The target was a DUF952 domain-containing protein from Alphaproteobacteria.

Target sequence: MRTIYKICDAAAWRDAERAAVYRGSADDARDGFIHFSTAPQLAGTLARHYAGKADLKLIAVDAAALGDRLRWEPSRGGELFPHLYGELPISAVTGVHDLATRPDGSHLVPELAP

Starting antibody Fv, numbered sequentially along each chain: VH: QVQLVQSGAEVKKPGSSVKVSCKASGGSLSIATFSWVRQAPGQGLEWMGWIGTDRGDPNYAQKFQGRVIITADESSNTAYMELNSLKSEDTAVYYCAKRTLSFVRTGGGSVVYMKNIWGQGTMVTVSS VL: DIVLTQTPLSLPVSLGDQASISCRSSQSVLYSDGYIRLHWYLQKPGQSPKLLIYKASNRASGVPDRFSGSGSGTDFTLKISRVEAEDLGVYFCSQMSPEGTETFGAGTKLELK

Folding the sequences together gives this model.
Amino acid sequence: MRTIYKICDAAAWRDAERAAVYRGSADDARDGFIHFSTAPQLAGTLARHYAGKADLKLIAVDAAALGDRLRWEPSRGGELFPHLYGELPISAVTGVHDLATRPDGSHLVPELAP
Amino acid sequence: QVQLVQSGAEVKKPGSSVKVSCKASGGSLSIATFSWVRQAPGQGLEWMGWIGTDRGDPNYAQKFQGRVIITADESSNTAYMELNSLKSEDTAVYYCAKRTLSFVRTGGGSVVYMKNIWGQGTMVTVSS
Amino acid sequence: DIVLTQTPLSLPVSLGDQASISCRSSQSVLYSDGYIRLHWYLQKPGQSPKLLIYKASNRASGVPDRFSGSGSGTDFTLKISRVEAEDLGVYFCSQMSPEGTETFGAGTKLELK
């Protein structure tokens, strides 16, 4: 089983829980798919896109539950990133974590499965 | 089908302000971006800024920084653009545009598209 | 600032012709995040712009397959395999940075001879 991760505003996640589906962020809408990261990719994503941002959730997702709508495509640095061409059903979520912010604006990432 | 309806044409004096509204109707409530783009008479398109409905923090073109305020009201499905300290050079049609993910069902699953729709435009004329 | 140069500025055609429109950027629009956010729009007379092609080669929903986009780096092309009357108007290319800033080309007017 391979776990992939979505960083999400806490308010947007509460809305997704009520709807039983997550339909992406504004940045995802700009790009035409839902962006995910693997555990090793998270630090780069947080530093580049979320530095100093509070009230974030880290959403763990079973990649196998997403089927063929999940594509691994070149992105930052030519590295393959998971992109979801579809909705994220809440049933595919395996964990939800708060991303606490350190005083310098970096994030405390919980211990994650590889 | 989502439609964007903008507020009506306005005639303004130099130094005043204008606030244009853009109401989205129809379709599902989805996270989106609203962009504002203007077109002076006989000219091309000029991007002014955007706002994401999930974050609420706008991003502005450097040319308009300090004069433009872009907001969104999720409860009314309406985006706003306010332009201050108007000059005759600000005479243009002002468009709002929405980008969202569109999830279309097929026989074997769903297909995701970037959906981009534009309002009808709002003519703002700045003259003394 | 990225400048998008469209050629030609005016493209007279007969119905049924193939048409080709060029968009050249002053620097690569392949950003460090690995994406090319190069888009094509059609503005028909008296109407708002409508998205045709996003991310260089993806047709927007409802866009006929006679429209195709291609290119990479600095050079991009929109092709129409058989021009129809509904295709007349001004075509704009645009590019978008990772931060969401956008710039537009000056436009190419597709018009009848």

All structures and binding outcomes described here were computational predictions, and none was measured experimentally.

The first candidate carried heavy-chain D54M, in CDR-H2, and its predicted affinity was much lower than that of the starting design. The aspartate had packed against target A26 and hydrogen-bonded to its backbone, despite lying near the like charge of target D9. With methionine, the antibody could not be placed reliably. The short polar side chain probably contributed more through its hydrogen bond than it cost in repulsion.

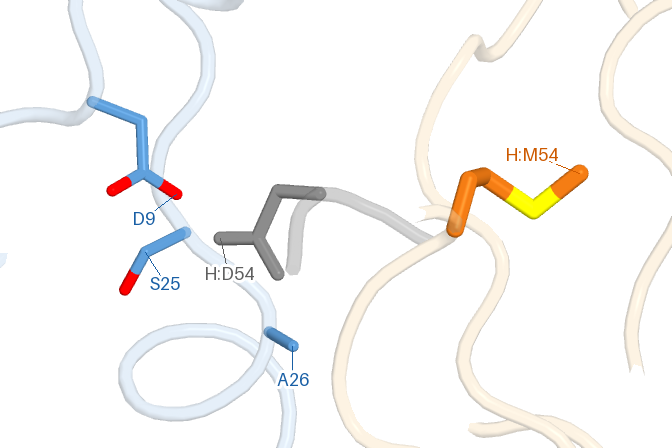
Heavy-chain D54M laid onto the parent's pose near target D9, S25 and A26, with the old side chain in gray, the new one in orange and target residues in blue. Each close-up shows one of several predicted models, with close polar atoms joined by dashes; a bond that most other predictions lack is treated as absent in the text.

Heavy-chain L101D, in CDR-H3, was expected to reduce affinity sharply. The leucine had rested on target D28, A29, G32 and F33, whereas the candidate had no dependable binding mode. A carboxylate here would presumably give up nonpolar packing and bring negative charge close to target D28.

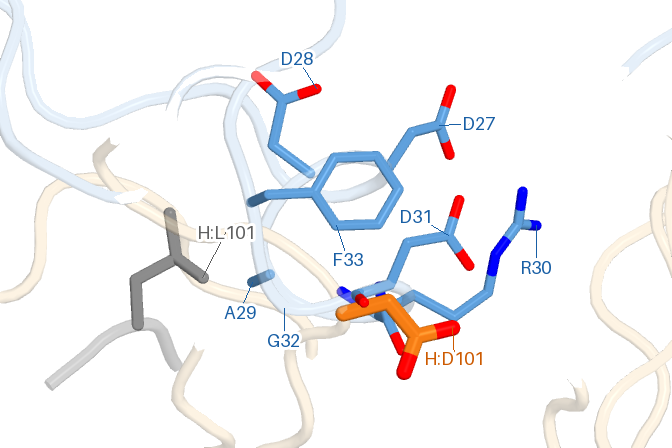
Heavy-chain L101D laid onto the parent's pose, with target residues D27 to F33.

Combining heavy-chain F103Y and V112T with light-chain P98V and G100L lowered predicted affinity. In the parent, heavy-chain F103 had packed on target R23, G86 and E87, and heavy-chain V112 on target Y85 and G86. The backbone of light-chain P98 had hydrogen-bonded to target R30, which light-chain G100 only grazed. Adding hydroxyl groups to the heavy-chain packing residues may have been unfavorable, but the candidate's position was uncertain and no substitution could be singled out.

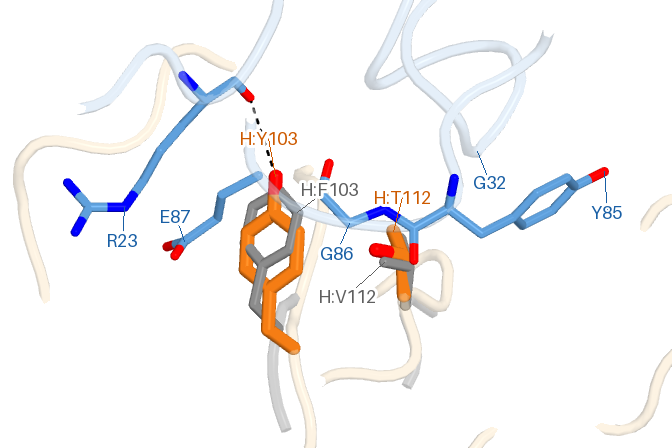
Heavy-chain F103Y and V112T, with target R23, G32, Y85, G86 and E87.

Heavy-chain S30Q and T33W, both in CDR-H1, left predicted affinity essentially unchanged. The serine had brushed target R23, while the glutamine made no persistent contact. The tryptophan retained the threonine's packing on target A26 and also reached target R30. There was evidently room for a large ring, but the pair brought no net benefit, and the parent was kept.

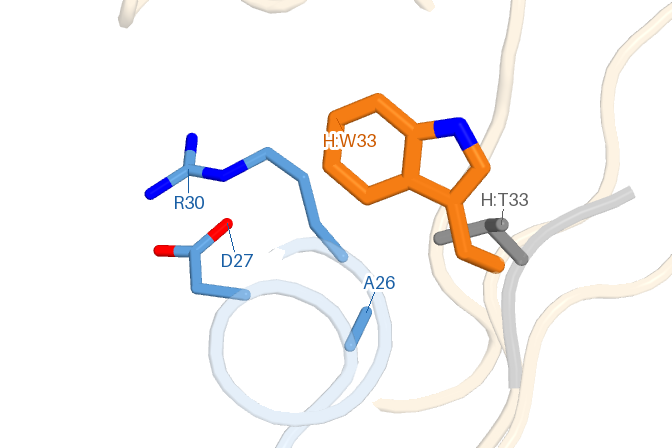
Heavy-chain T33W, with target A26, D27 and R30.

Predicted affinity was lower for a candidate bearing heavy-chain D54G and F103L and light-chain S32N and E99Y. Glycine removed the side chain that bonded to target A26, and leucine replaced the aromatic ring lying against target R23, G86 and E87. The original light-chain residues had been peripheral, with S32 near target R76 and G77, and E99 near target R30. The heavy-chain changes were thus the likelier causes, although no reliable complex emerged to support this.

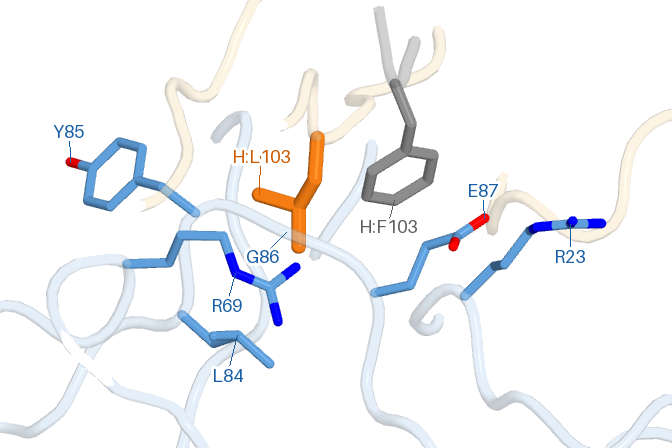
Heavy-chain F103L laid onto the parent's pose, with target R23, R69 and L84 to E87.

Heavy-chain A32V, D54H and R105Y, together with light-chain D33E, were expected to reduce affinity greatly. The aspartate facing target A26 was again replaced, and the neighboring heavy-chain A32, which had just reached that residue, was enlarged. Tyrosine could not reproduce the salt bridge from heavy-chain R105 to target E87. Light-chain D33 had bonded through its backbone to target S75 and R76. The candidate's contacts could not be established, but the result was consistent with the earlier losses at heavy-chain position 54.

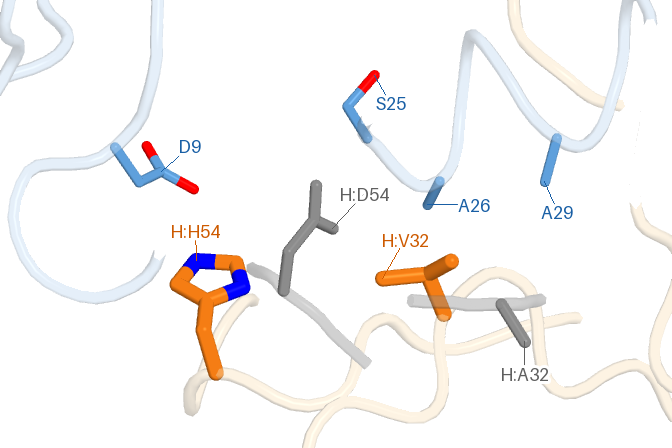
Heavy-chain D54H and A32V laid onto the parent's pose, with target D9, S25, A26 and A29.

With heavy-chain I31V alone, predicted affinity was higher, and this candidate became the parent. Valine packed on target S25 and A26 just as isoleucine had. The smaller branched side chain may have fitted these small residues more comfortably, though the contacts did not themselves explain the gain. The salt bridge between heavy-chain R105 and target E87 disappeared, suggesting that it was dispensable.

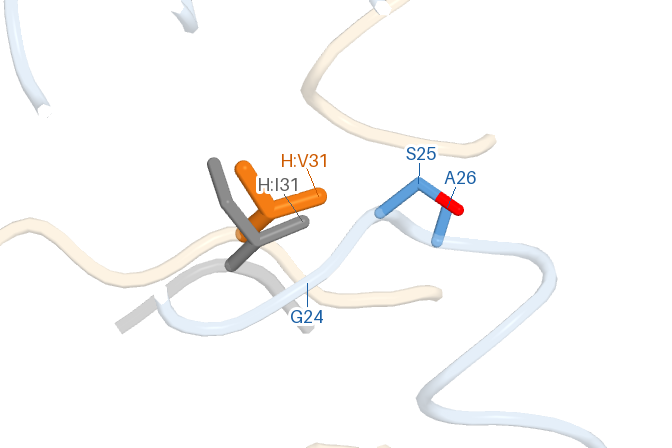
Heavy-chain I31V, with target G24, S25 and A26.

Heavy-chain M114I, in CDR-H3, was expected to enhance affinity and was carried forward. Methionine had made only glancing contact with target A29, R30 and G32, whereas isoleucine packed against G32. Glycine leaves the backbone exposed, and a compact, less flexible side chain plausibly settled against it more readily. Elsewhere, heavy-chain R99 gained packing on target A29, heavy-chain V112 lost its packing on target G86, and light-chain Y35 lost a hydrogen bond to target H35.

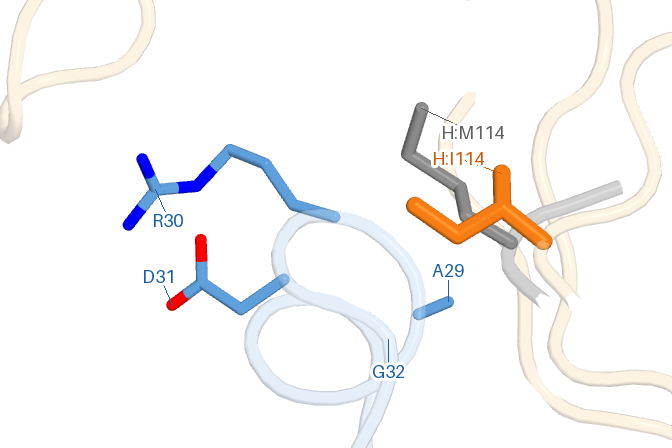
Heavy-chain M114I, with target A29, R30, D31 and G32.

The pairing of heavy-chain V112A with light-chain G100Y raised predicted affinity and supplied the next parent. Alanine preserved the valine's packing on target Y85 and added a backbone-to-backbone hydrogen bond with it, perhaps because the smaller side chain let the loop approach more closely. In CDR-L3, where glycine had scarcely reached target R30, tyrosine packed against that arginine and hydrogen-bonded to target D27 and the backbones of A26 and D27. The leucine tried there earlier could not have offered such side-chain bonds. Heavy-chain E74 also ceased to lie near the like-charged target D15. Either substitution, or both, could have produced the gain.

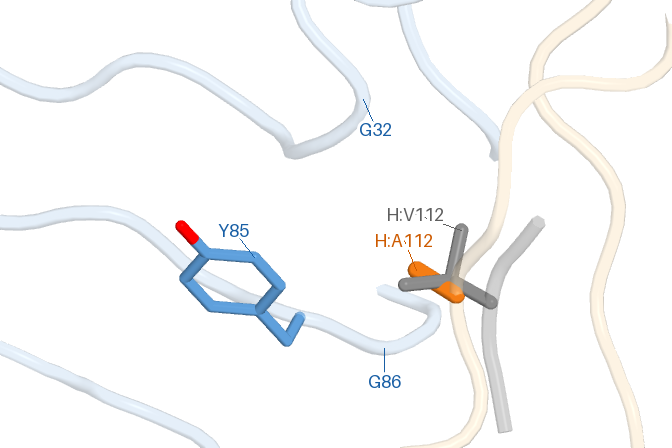
Heavy-chain V112A, with target G32, Y85 and G86.

A candidate with heavy-chain D54S, L101P and A112K and light-chain R37N had far lower predicted affinity. These substitutions altered the parent's contacts with target A26, the D28 to F33 patch and Y85, and removed the charge with which light-chain R37 paired with target D31. Proline could have distorted CDR-H3, and lysine could have crowded the close approach to target Y85. Without a credible model of the complex, these effects could not be separated.

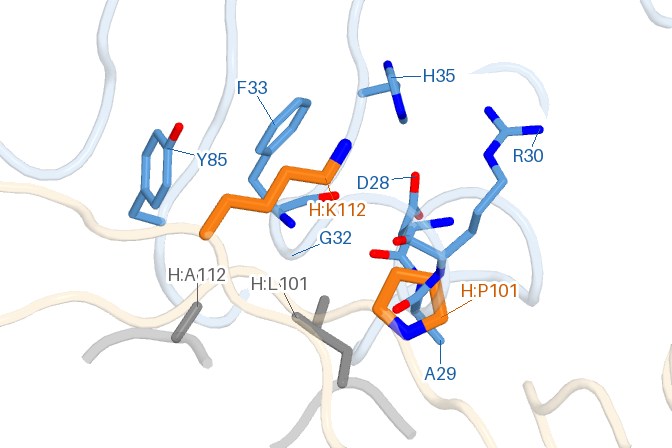
Heavy-chain L101P and A112K laid onto the parent's pose, with target D28, A29, R30, G32, F33, H35 and Y85.

Heavy-chain R105L with light-chain Y31K, D33N and I36L gave higher predicted affinity, and the whole set was retained. Heavy-chain position 105 and light-chain position 31 had no stable target contact before or after. In CDR-L1, the aspartate's backbone bonds to target S75 and R76 gave way to an asparagine that packed on target P74 and S75 and bonded to the S75 backbone. The leucine packed on target E73, which isoleucine had not engaged. A neutral amide and a differently branched side chain may have suited this strand better. Meanwhile, heavy-chain R55 switched its salt bridge from target D27 to D9, and heavy-chain T33 exchanged packing on target A26 for a bond to its backbone and packing on target R30. The benefit could not be assigned to any one change.

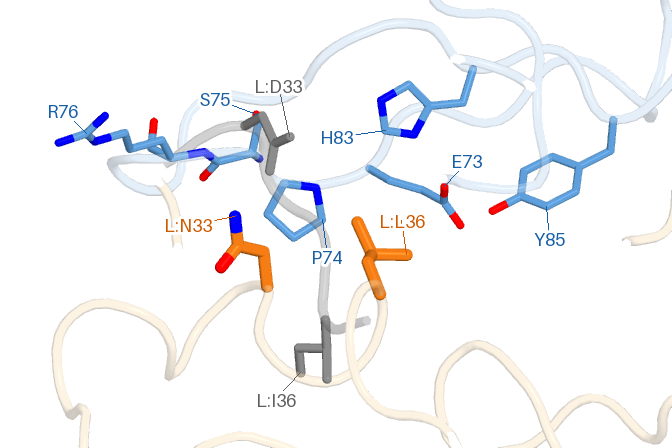
Light-chain D33N and I36L, with the old binder laid onto the new pose, beside target E73 to R76, H83 and Y85.

Predicted affinity was much lower with heavy-chain R99L and S110V and light-chain L36F and P98E. Leucine kept the arginine's packing on target A29 and R30 but lost its hydrogen bond to the R30 backbone. Heavy-chain S110 had hydrogen-bonded to target R69 and E87, whereas valine only skimmed that region. The light-chain phenylalanine did not maintain contact with target E73, and light-chain N33 lost its bond to target S75. A new salt bridge from light-chain E98 to target R76 apparently could not offset these losses.

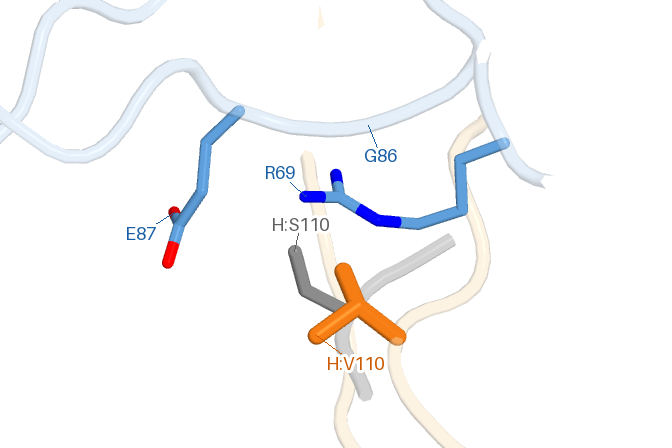
Heavy-chain S110V, with target R69, G86 and E87.

Light-chain E99D, in CDR-L3, was expected to reduce affinity. Neither acidic residue contacted the target consistently, so direct interactions did not explain the result. Light-chain N33, however, lost its packing on target P74 and its bond to the S75 backbone, and heavy-chain R55 no longer packed on target K53. Shortening the side chain may have shifted the loops indirectly.

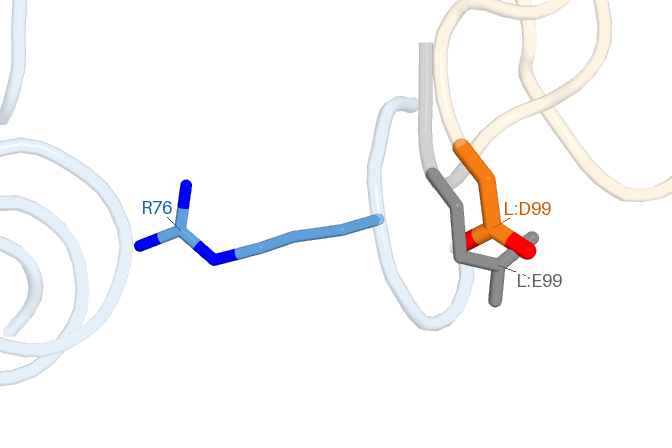
Light-chain E99D, with target R76.

Heavy-chain S110R made little difference to predicted affinity and was not adopted. Arginine preserved the backbone hydrogen bond to target R69 and the packing on target E87, while replacing the serine's hydrogen bonds to E87 with a salt bridge. Heavy-chain R99 lost its packing on target A29. Considered alongside the valine candidate, this suggested that a polar partner for target E87 mattered more than its size or charge.

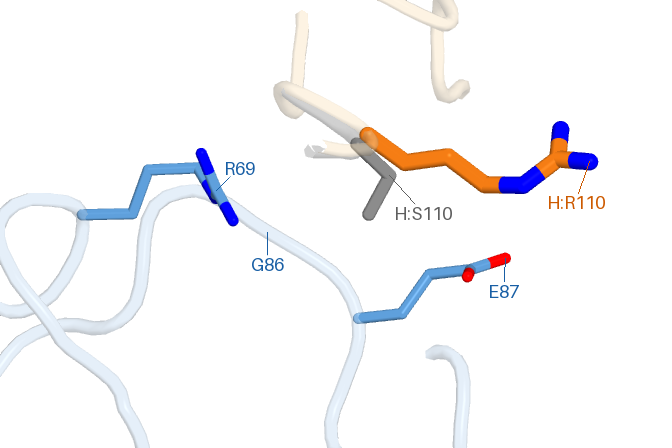
Heavy-chain S110R, with target R69, G86 and E87.

Predicted affinity also remained about level with light-chain M96G, and the parent stood. The methionine in CDR-L3 had packed on target R30, which glycine hardly reached. Light-chain R37 regained a salt bridge to target D31 while approaching the like-charged R30, and heavy-chain T33 reverted from bonding with target A26 to packing on it. Either the methionine contributed little or these adjustments compensated for its removal.

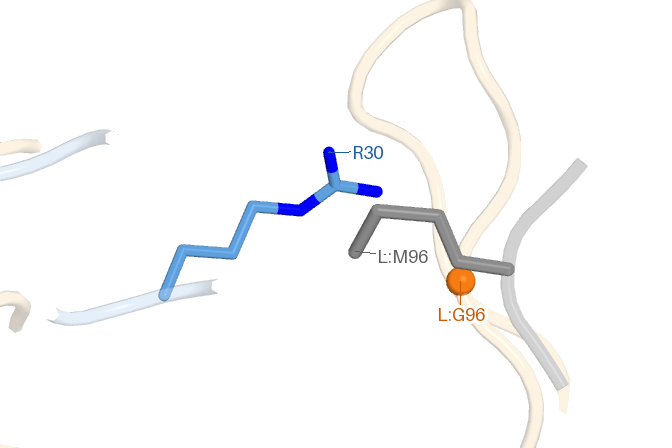
Light-chain M96G, with target R30.

The best design therefore combined heavy-chain I31V, R105L, V112A and M114I with light-chain Y31K, D33N, I36L and G100Y. Its predicted affinity was far higher than that of the starting design, and its interface was modelled with confidence.

Final sequence: VH: QVQLVQSGAEVKKPGSSVKVSCKASGGSLSVATFSWVRQAPGQGLEWMGWIGTDRGDPNYAQKFQGRVIITADESSNTAYMELNSLKSEDTAVYYCAKRTLSFVLTGGGSVAYIKNIWGQGTMVTVSS VL: DIVLTQTPLSLPVSLGDQASISCRSSQSVLKSNGYLRLHWYLQKPGQSPKLLIYKASNRASGVPDRFSGSGSGTDFTLKISRVEAEDLGVYFCSQMSPEYTETFGAGTKLELK

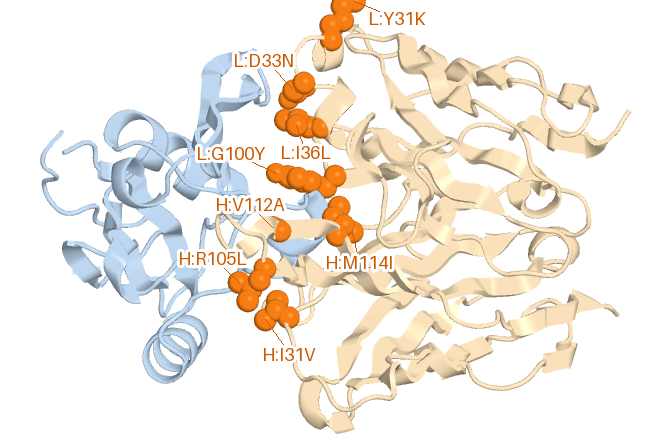
The final complex, with the target in pale blue, the binder in pale orange and side chains that differ from the start as orange spheres.

Overall, the predictions favored a binder that covered target S25 to F33 with compact nonpolar side chains and well-placed hydrogen bonds. Single substitutions gave the clearest evidence, supporting heavy-chain V31 against target S25 and A26, D54 at the A26 backbone, L101 on the patch from A29 to F33, and I114 against G32. Combined substitutions pointed, less certainly, to a small residue at heavy-chain 112 beside target Y85, an aromatic one at heavy-chain 103 over target R23, G86 and E87, and polar residues at heavy-chain 99 and 110 for target R30 and E87. On the light chain, they favored Y100 against target R30, with N33 and L36 along target E73 to S75. The predictions argued against replacing heavy-chain D54, putting an acidic residue at heavy-chain 101, shortening light-chain E99, or sacrificing established hydrogen bonds for hydrophobic bulk. An added salt bridge was not in itself enough to raise predicted affinity.